The target is a RinA family phage transcriptional regulator from Leuconostoc fallax, and the sequence used may cover only one domain of it. The site lies in its C-terminal half, where helical segments and a short loop present a mix of hydrophobic and charged side chains. The binder is a nanobody (VHH). All structures and outcomes here are computed, with each verdict resting on a prediction of the interface and none on an experiment.

Target sequence: MADKIDAVLRDYFTGALDLKIIQRKRELDSVGSTDENVGGGRAQNKHTRPLDDMLIRYESDYELQALFRQRRIMKEWLSSGVCDKETNEILKLHYGKKYTWDKISNELFIGRNTAIRKRNWFKRVLAVQM

Starting nanobody: QVQLQESGGGLVQAGGSLRLSCAASGGTISDRAMGWFRQAPGKEREFVAASFRSGGFTYYADSVRGRFTISRDNAKNTVYLEMNSLKPEDTAVYYCAASRPDNQGLGDPRDVGFWGQGTQVTVSS

Modelled complex:
Amino acid sequence: MADKIDAVLRDYFTGALDLKIIQRKRELDSVGSTDENVGGGRAQNKHTRPLDDMLIRYESDYELQALFRQRRIMKEWLSSGVCDKETNEILKLHYGKKYTWDKISNELFIGRNTAIRKRNWFKRVLAVQM
Amino acid sequence: QVQLQESGGGLVQAGGSLRLSCAASGGTISDRAMGWFRQAPGKEREFVAASFRSGGFTYYADSVRGRFTISRDNAKNTVYLEMNSLKPEDTAVYYCAASRPDNQGLGDPRDVGFWGQGTQVTVSS
């Protein structure tokens, strides 16, 4: 659990989570594009049927749906103003910039142990949501 | 400085329910996290539940998840803890806690900004 939450937090704050979503969509589109070449679906009602097929592929793909859930939870808890500004900065520096705890302490003018406690607590909060 | 006054504690049979209230004065609860901690005799004060300043965002200790519900009424400047399916292990003094407005860390007692006086909850078997 803890290792998986650390990975999601790094993905979120580095931008890798959005890239993983884009990559997975491209993989699913490759399967659909093979079908489109055979069926000629573009020739008939192009603005509705290909989109419906794409949405069905996305909604049925476990990996893509897990990535969407991760992004939704991170946005709800980290971008909505629920996470206080100081804790958000600690997470950004630790997971996004990969700063050491000493560097975070110096940058934010907070105790090293306080920063670690605030990260650990919010990490537990987020783990329950996932 | 915000001041917190708990009420609603008492003696209850196992399986029963209680509702604790925490009235705040001297400051508003709408801009801070509010929570509940508890302390059994001879043990350290432990986290129970938190309500973050945005409505609907809550977090519970594993031992109470599904049985306790924290809520807030910003208009009454009051926080509640509804405790259902009570067990003898829930026996403790329950403390209301408030964060500072610029901080919502309630996971550790050292990070709590303000405490209430506590109210005793006793669950008999």
């Amino acid at each position: 659990m803890a290792d998986k939450i650390d990975a999601v937090l790094r993905d979120y704050f580095t931008g890798a989570l959005d890239l993983k979503i884009i990559q997975r969509k491209r993989e699913l589109d490759s399967v659909g594009s093979t079908d489109e070449n055979v069926g000629g679906g573009r020739a008939q009602n192009k603005h509705t049927r290909p989109l419906d097929d794409m949405l069905i592929r996305y909604e049925s793909d476990y990996e893509l749906q897990a990535l969407f859930r991760q992004r939704r939870i991170m946005k709800e808890w980290l971008s909505s103003g629920v996470c206080d500004k100081e804790t958000n900065e600690i997470l950004k520096l630790h997971y996004g910039k990969k700063y050491t705890w000493d560097k975070i302490s110096n940058e934010l003018f907070i105790g090293r142990n306080t920063a670690i406690r605030k990260r650990n607590w919010f990490k537990r909060v987020l783990a329950v949501q996932m | 400085q915000v001041q917190l006054q708990e009420s609603g504690g008492g003696l209850v049979q196992a399986g029963g329910s209680l509702r604790l209230s925490c009235a705040a004065s001297g400051g508003t609860i709408s801009d801070r996290a509010m929570g509940w901690f508890r302390q059994a005799p001879g043990k350290e004060r432990e986290f129970v539940a938190a309500s973050f300043r945005s409505g609907g965002f809550t977090y519970y200790a594993d031992s109470v998840r599904g049985r306790f519900t924290i809520s807030r009424d910003n208009a009454k400047n009051t926080v509640y803890l509804e405790m259902n399916s009570l067990k003898p292990e829930d026996t403790a003094v329950y403390y209301c806690a408030a964060s500072r407005p610029d901080n919502q860390g309630l996971g550790d007692p050292r990070d709590v900004g303000f405490w209430g006086q506590g109210t005793q909850v006793t669950v008999s078997s």

Numbering runs sequentially along each chain and follows no antibody scheme. At the start, the binder's CDR2 residues Phe52, Phe57 and Tyr59 cover a largely hydrophobic target surface that includes Trp77, Val82, Trp121, Val125 and Val128. CDR3 reaches the target's Asp84 and Arg117. Every substitution is made in the binder, and each variant is compared with the working design, the best one so far.

What does D102G, in CDR3, do to the starting design?

Result: The predicted effect is strongly negative. Asp102 only grazes the target's Asp84, yet with glycine there the model cannot place the binder reliably. So marginal a contact does not explain the loss, and the starting design stays.

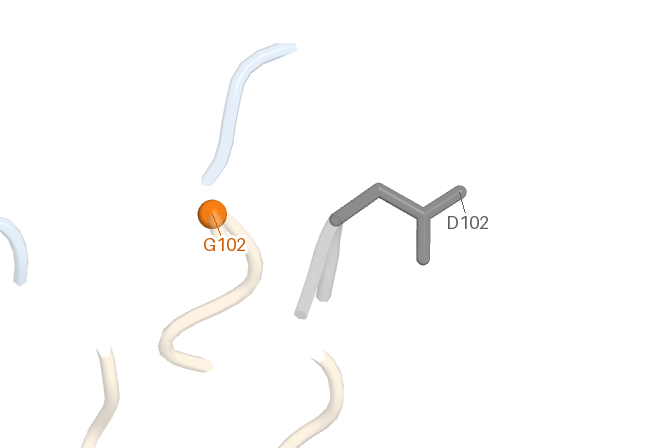
D102G, with no target residue near enough to draw; in all close-ups the old side chain is gray, the new one orange and target residues blue. These views use one predicted model apiece and draw its polar contacts as dashes; only those that persist from model to model count as bonds in the text.

What if D102G comes together with R100Y and G105Q, also in CDR3?

Result: This variant is expected to enhance affinity and becomes the working design. Position 100 has no lasting target contact before or after, and position 102 still just brushes Asp84. Gly105 hardly reached the target, whereas Gln105 lies against its Lys118 and Trp121. Elsewhere, the binder's Gly107 gains a backbone hydrogen bond to the target's Arg124, and its Phe52 loses contact with Trp77 and Phe122. Gln105 is a plausible contributor, but this variant cannot divide the credit.

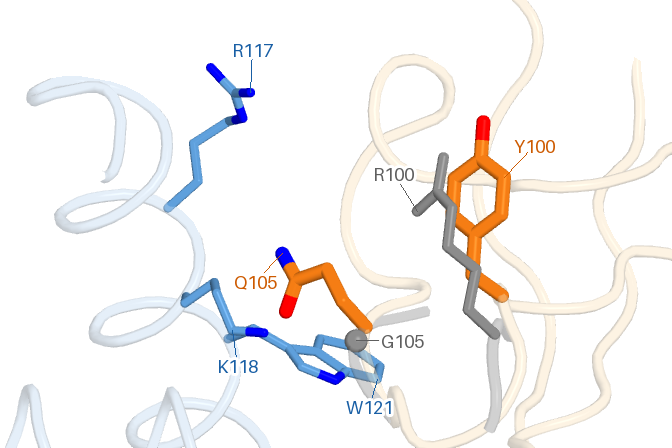
G105Q and R100Y, shown with the target's Arg117, Lys118 and Trp121.

How does G107Y, further along CDR3, fare?

Result: It is expected to reduce affinity sharply. Gly107 meets the target's Arg124 through its backbone, and with tyrosine no dependable complex emerges. The ring may crowd the interface or change the shape of the loop.

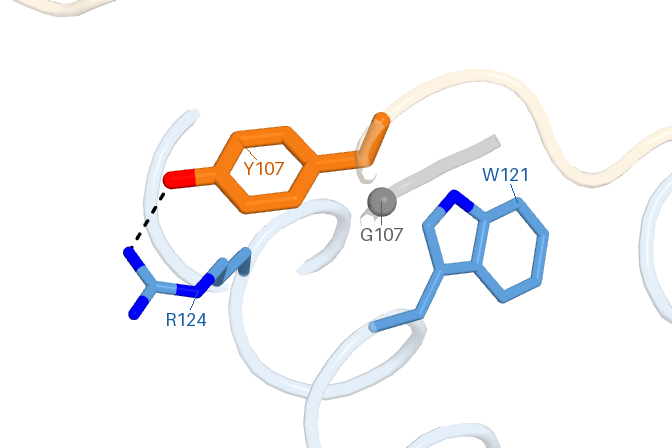
G107Y beside the target's Trp121 and Arg124.

And the smaller substitution G107A?

Result: Again the predicted effect is large and negative. Alanine adds only a methyl group, yet the binder's placement becomes uncertain. This suggests that the loop relies on backbone angles, or a close approach to the target, that come most easily to glycine.

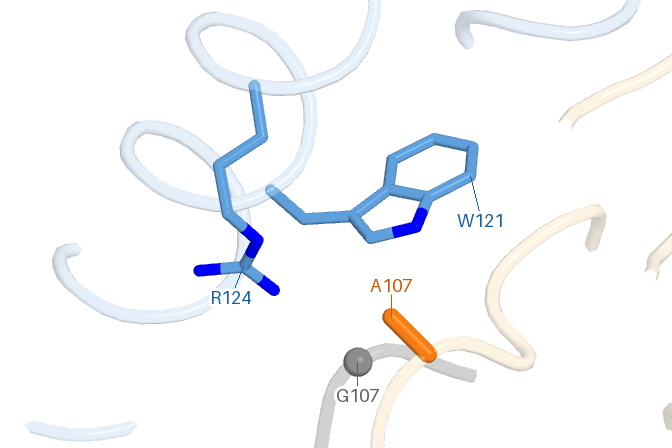
G107A beside the target's Trp121 and Arg124.

What about G107R?

Result: A large drop in affinity is expected, and no reliable arrangement is found. Arginine would bring positive charge near the target's Arg124, but neutral residues fare just as badly, so losing glycine is the likelier common cause. Gly107 stays.

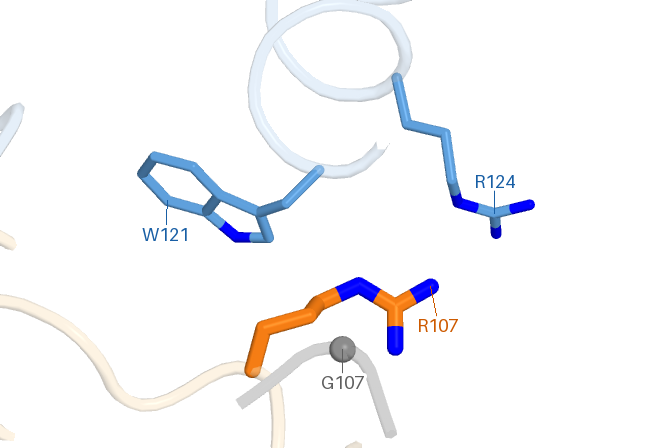
G107R beside the target's Trp121 and Arg124.

What follows from combining S54R and Y59N in CDR2 with R110Y in CDR3?

Result: The predicted effect is strongly negative, and the variant is dropped. In the working design, Ser54 skims the target's Ser80 and Gly81, Arg110 rests against its Arg117, and Tyr59 spreads across its Trp121, Arg124, Val125 and Val128. The variant has no trustworthy structure to inspect. A small, polar asparagine seems a poor replacement for that ring, though any of the three changes could be responsible.

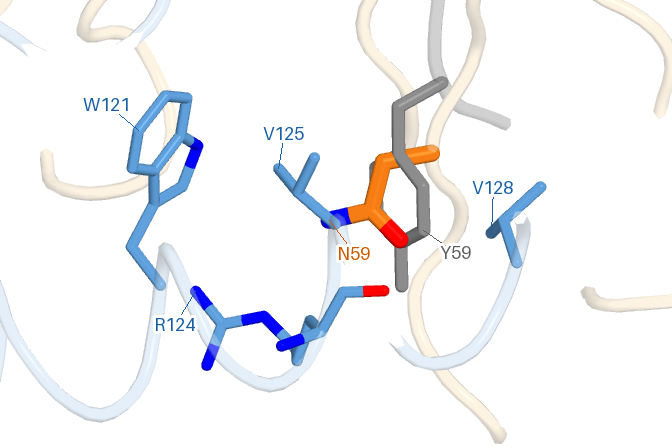
Y59N, shown with the target's Trp121, Arg124, Val125 and Val128.

How do T58L and Y59L in CDR2 fare together with Q105E in CDR3?

Result: Together they are expected to reduce affinity greatly, leaving the complex unresolved. Thr58 has no steady contact to lose. Leucine at 59 is hydrophobic but lacks tyrosine's flat face and reach. Glutamate at 105 might suit the target's Lys118, but it also places a charge beside Trp121. These effects cannot be separated, and none of the substitutions is kept.

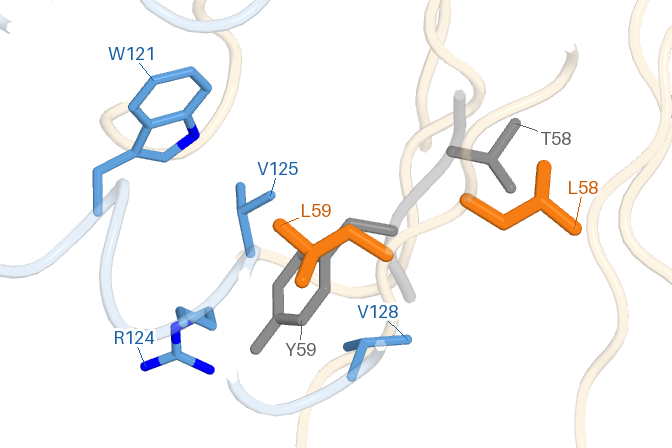
Y59L and T58L, shown with the target's Trp121, Arg124, Val125 and Val128.

What does the conservative CDR3 substitution D108E do?

Result: The predicted effect is neutral. Asp108 rests against the target's Arg117, and the longer glutamate forms a salt bridge with it. Meanwhile the binder's Gly107 loses its backbone hydrogen bond to Arg124. The changes may offset each other, or the bridge may add little because the binder's Asp111 pairs with Arg117 from the start. Asp108 is retained.

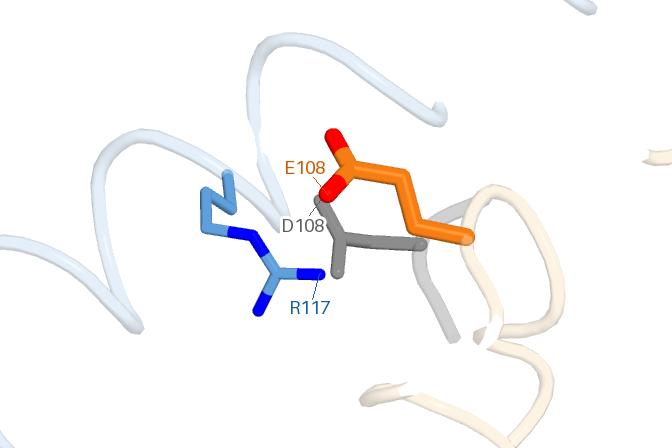
D108E next to the target's Arg117.

What happens with G55P in CDR2?

Result: The predicted effect is positive, and Pro55 joins the working design. Neither glycine nor proline holds a contact with the target here. However, the neighbouring Ser54 now settles against the target's Ser80, and Leu106 in CDR3 meets its Trp121. Proline restricts the backbone, so it may steady CDR2 in a shape that fits the site.

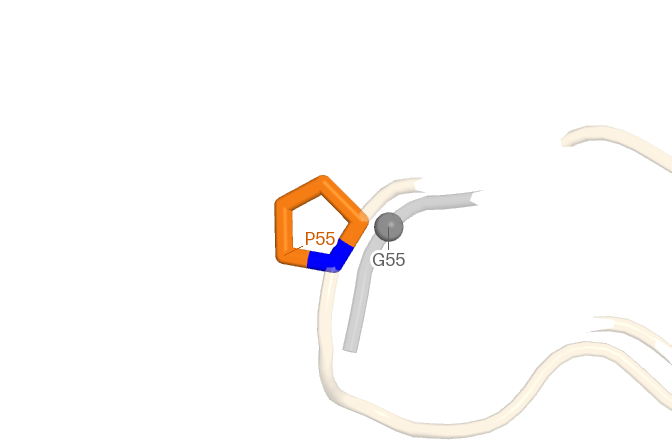
G55P, with no target residue near enough to draw.

What is the effect of Q104G in CDR3?

Result: This substitution is expected to enhance affinity greatly and is carried forward. Gln104 lay against the target's Gly81 and Val82, with backbone hydrogen bonds to Asp84 and Trp121. Gly104 keeps only the bond to Trp121, and the binder also gives up contacts from Ala50 and Gln105 to Trp121 and from Phe57 to Val82.

The gains appear in CDR2. Phe52 reaches the target's Gly81, Arg53 forms a backbone-to-backbone hydrogen bond with Ser80, and Ser54 bonds to the backbone of Ser79. Removing the side chain apparently lets CDR2 close onto this stretch of the target. A residue can make contacts of its own and still obstruct better ones.

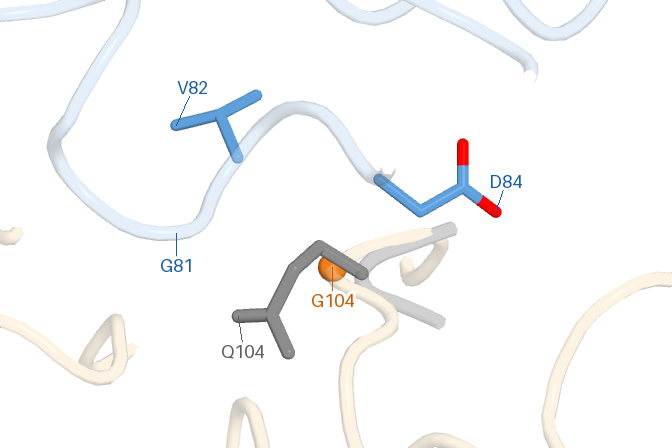
Q104G, shown with the target's Gly81, Val82 and Asp84.

How does R110Q in CDR3 compare?

Result: Predicted affinity is essentially unchanged. Arg110 lies against the target's Arg117, bringing like charges together. Glutamine keeps the contact and adds a hydrogen bond, while the binder's Gln105 regains contact with Trp121. The chemistry looks better, but the original repulsion may be mild, perhaps softened by the binder's nearby Asp108 and Asp111. Arg110 remains.

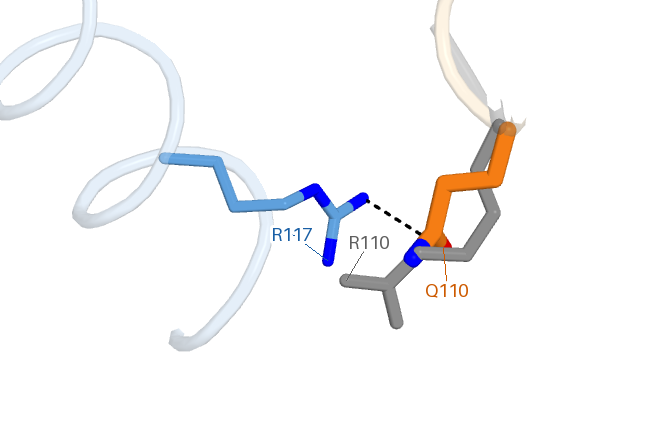
R110Q next to the target's Arg117.

What does G104N do?

Result: It is expected to reduce affinity, so Gly104 stays. Asparagine hydrogen-bonds to the backbone of the target's Ser80 and touches Asp84, but the backbone bond to Trp121 disappears. The binder's Phe57 recovers its contact with Val82, while Phe52, Arg53 and Ser54 lose exactly what they gained with glycine. Both amide side chains tried at 104 therefore seem to keep CDR2 from the target's backbone.

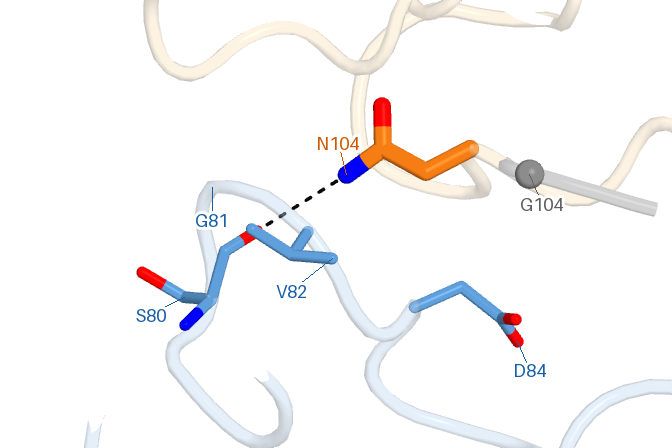
G104N, shown with the target's Ser80, Gly81, Val82 and Asp84.

What if P55G, G104Q and Q105G restore three starting residues at once?

Result: The predicted effect is strongly negative, and the variant is set aside. It gives up the proline, refills position 104 and removes the side chain touching the target's Lys118, and no convincing complex results. It differs from the earlier working design made by R100Y, D102G and G105Q only at position 105. Since that design does form a modelled complex, Gln105 appears important in this background.

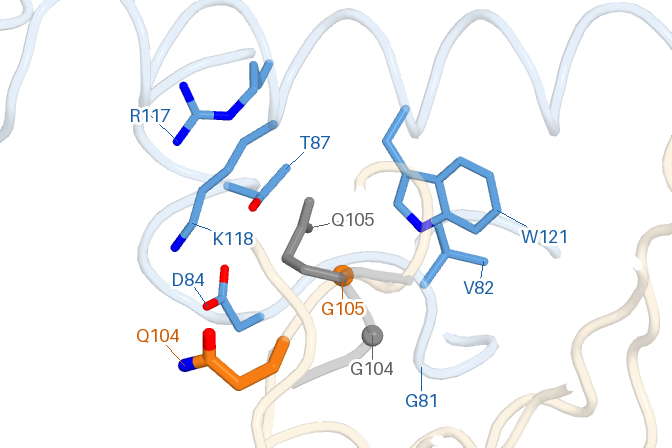
G104Q and Q105G, with the variant laid onto the earlier design's pose, near target residues including Val82, Asp84, Lys118 and Trp121.

What comes of F57Y in CDR2?

Result: No appreciable change in affinity is expected. Both rings lie against the target's Glu76, Trp77 and Ser80, and the added hydroxyl finds no new partner. Either aromatic residue seems to serve, and Phe57 is kept.

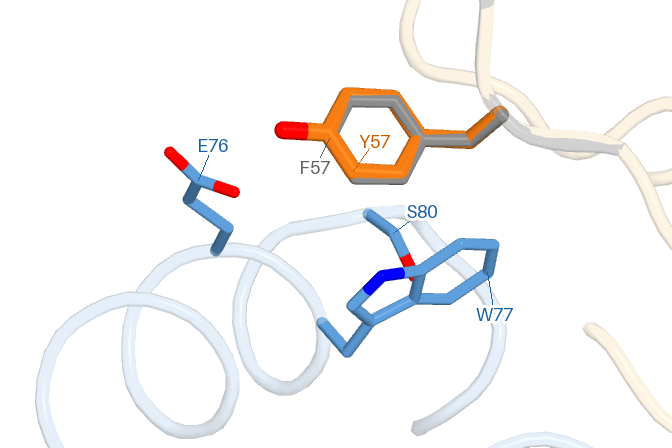
F57Y, shown with the target's Glu76, Trp77 and Ser80.

How does Y59G fare on its own?

Result: A steep fall in affinity is expected. Tyr59 covers the target's Trp121, Arg124, Val125 and Val128, and by now also hydrogen-bonds to Arg124. Glycine can supply none of that side-chain contact, and the model no longer settles on a complex. This isolates Tyr59 as important. It also makes its replacement a plausible, though unproven, cause of the losses in the variants containing Y59N and Y59L.

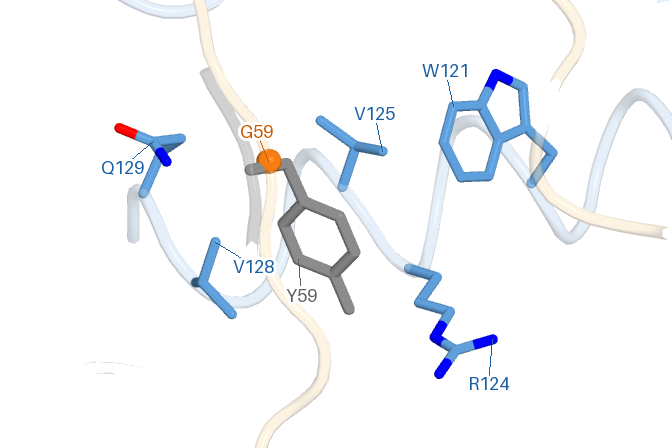
Y59G, shown with the target's Trp121, Arg124, Val125, Val128 and Gln129.

What does G102F do in CDR3?

Result: The predicted effect is negligible, and Gly102 stays. Phenylalanine, like glycine, only grazes the target's Asp84. Such different residues probably behave alike because this position sits at the edge of the interface.

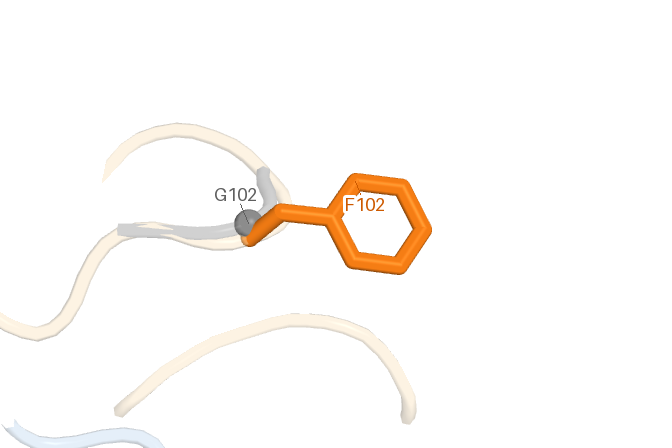
G102F, with no target residue near enough to draw.

And G107H, in the same loop?

Result: The predicted effect is negative, so the substitution is not adopted. Gly107 now only brushes the target's Trp121 and Arg124. Histidine rests against Trp121, as Gln105 again does, but the binder's Tyr59 loses its hydrogen bond to Arg124. A side chain at 107 can thus be accommodated, apparently at a cost to the neighbouring fit. The loss is milder than with tyrosine, alanine or arginine, although those were tried in an earlier design.

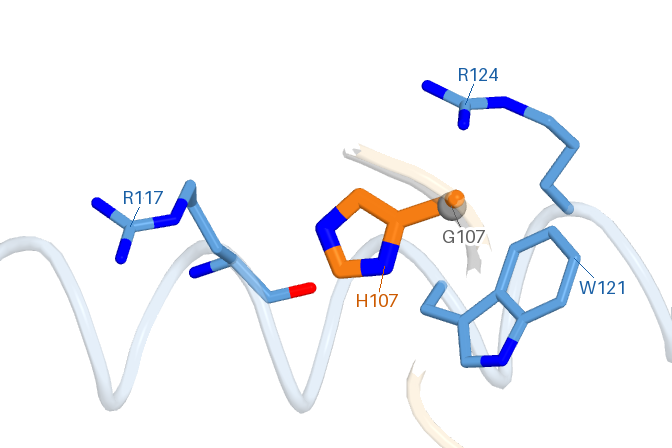
G107H, shown with the target's Arg117, Trp121 and Arg124.

The best design overall carries G55P, R100Y, D102G, Q104G and G105Q. Its interface is modelled with confidence, and its predicted binding is far better than that of the start.

Final nanobody: QVQLQESGGGLVQAGGSLRLSCAASGGTISDRAMGWFRQAPGKEREFVAASFRSPGFTYYADSVRGRFTISRDNAKNTVYLEMNSLKPEDTAVYYCAASYPGNGQLGDPRDVGFWGQGTQVTVSS

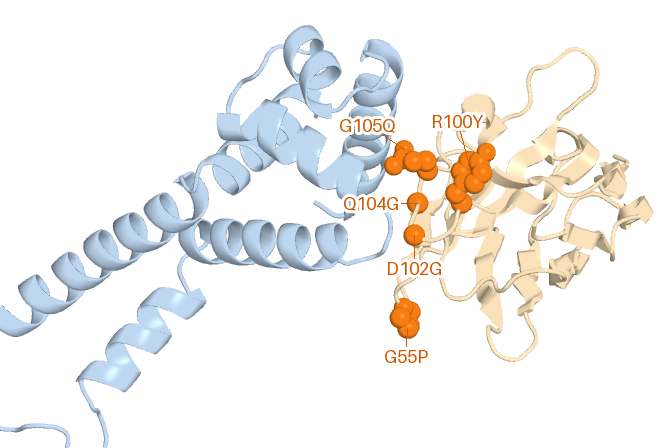
The whole final complex, with the target pale blue, the binder pale orange and the side chains that differ from the start as orange spheres.

Against this target, the predictions favor aromatic side chains over the hydrophobic surface. The binder's Tyr59 spans the target's Trp121, Arg124, Val125 and Val128, and every variant replacing it fares much worse. Phe52 covers Trp77, Val82, Trp121 and Val125, while phenylalanine or tyrosine at 57 lies against Glu76, Trp77 and Ser80. The framework residues Phe47 and Arg65 add contacts with Trp121 and Val128 respectively, though they, like Phe52, are never varied.

The predictions also favor letting the binder's Arg53 and Ser54 hydrogen-bond to the target's backbone at Ser79 and Ser80, which proline at 55 and especially glycine at 104 appear to help. In CDR3 they favor glutamine at 105, against the target's Lys118, and glycine at 107. The binder's Asn103 bonds to Asp84 and its Asp111 pairs with Arg117, but further polar matching to Arg117 from 108 or 110 brings no predicted gain. The changes to avoid are removing the ring at 59, adding side chains at 104 or 107, and introducing Gly102 while 105 is still glycine.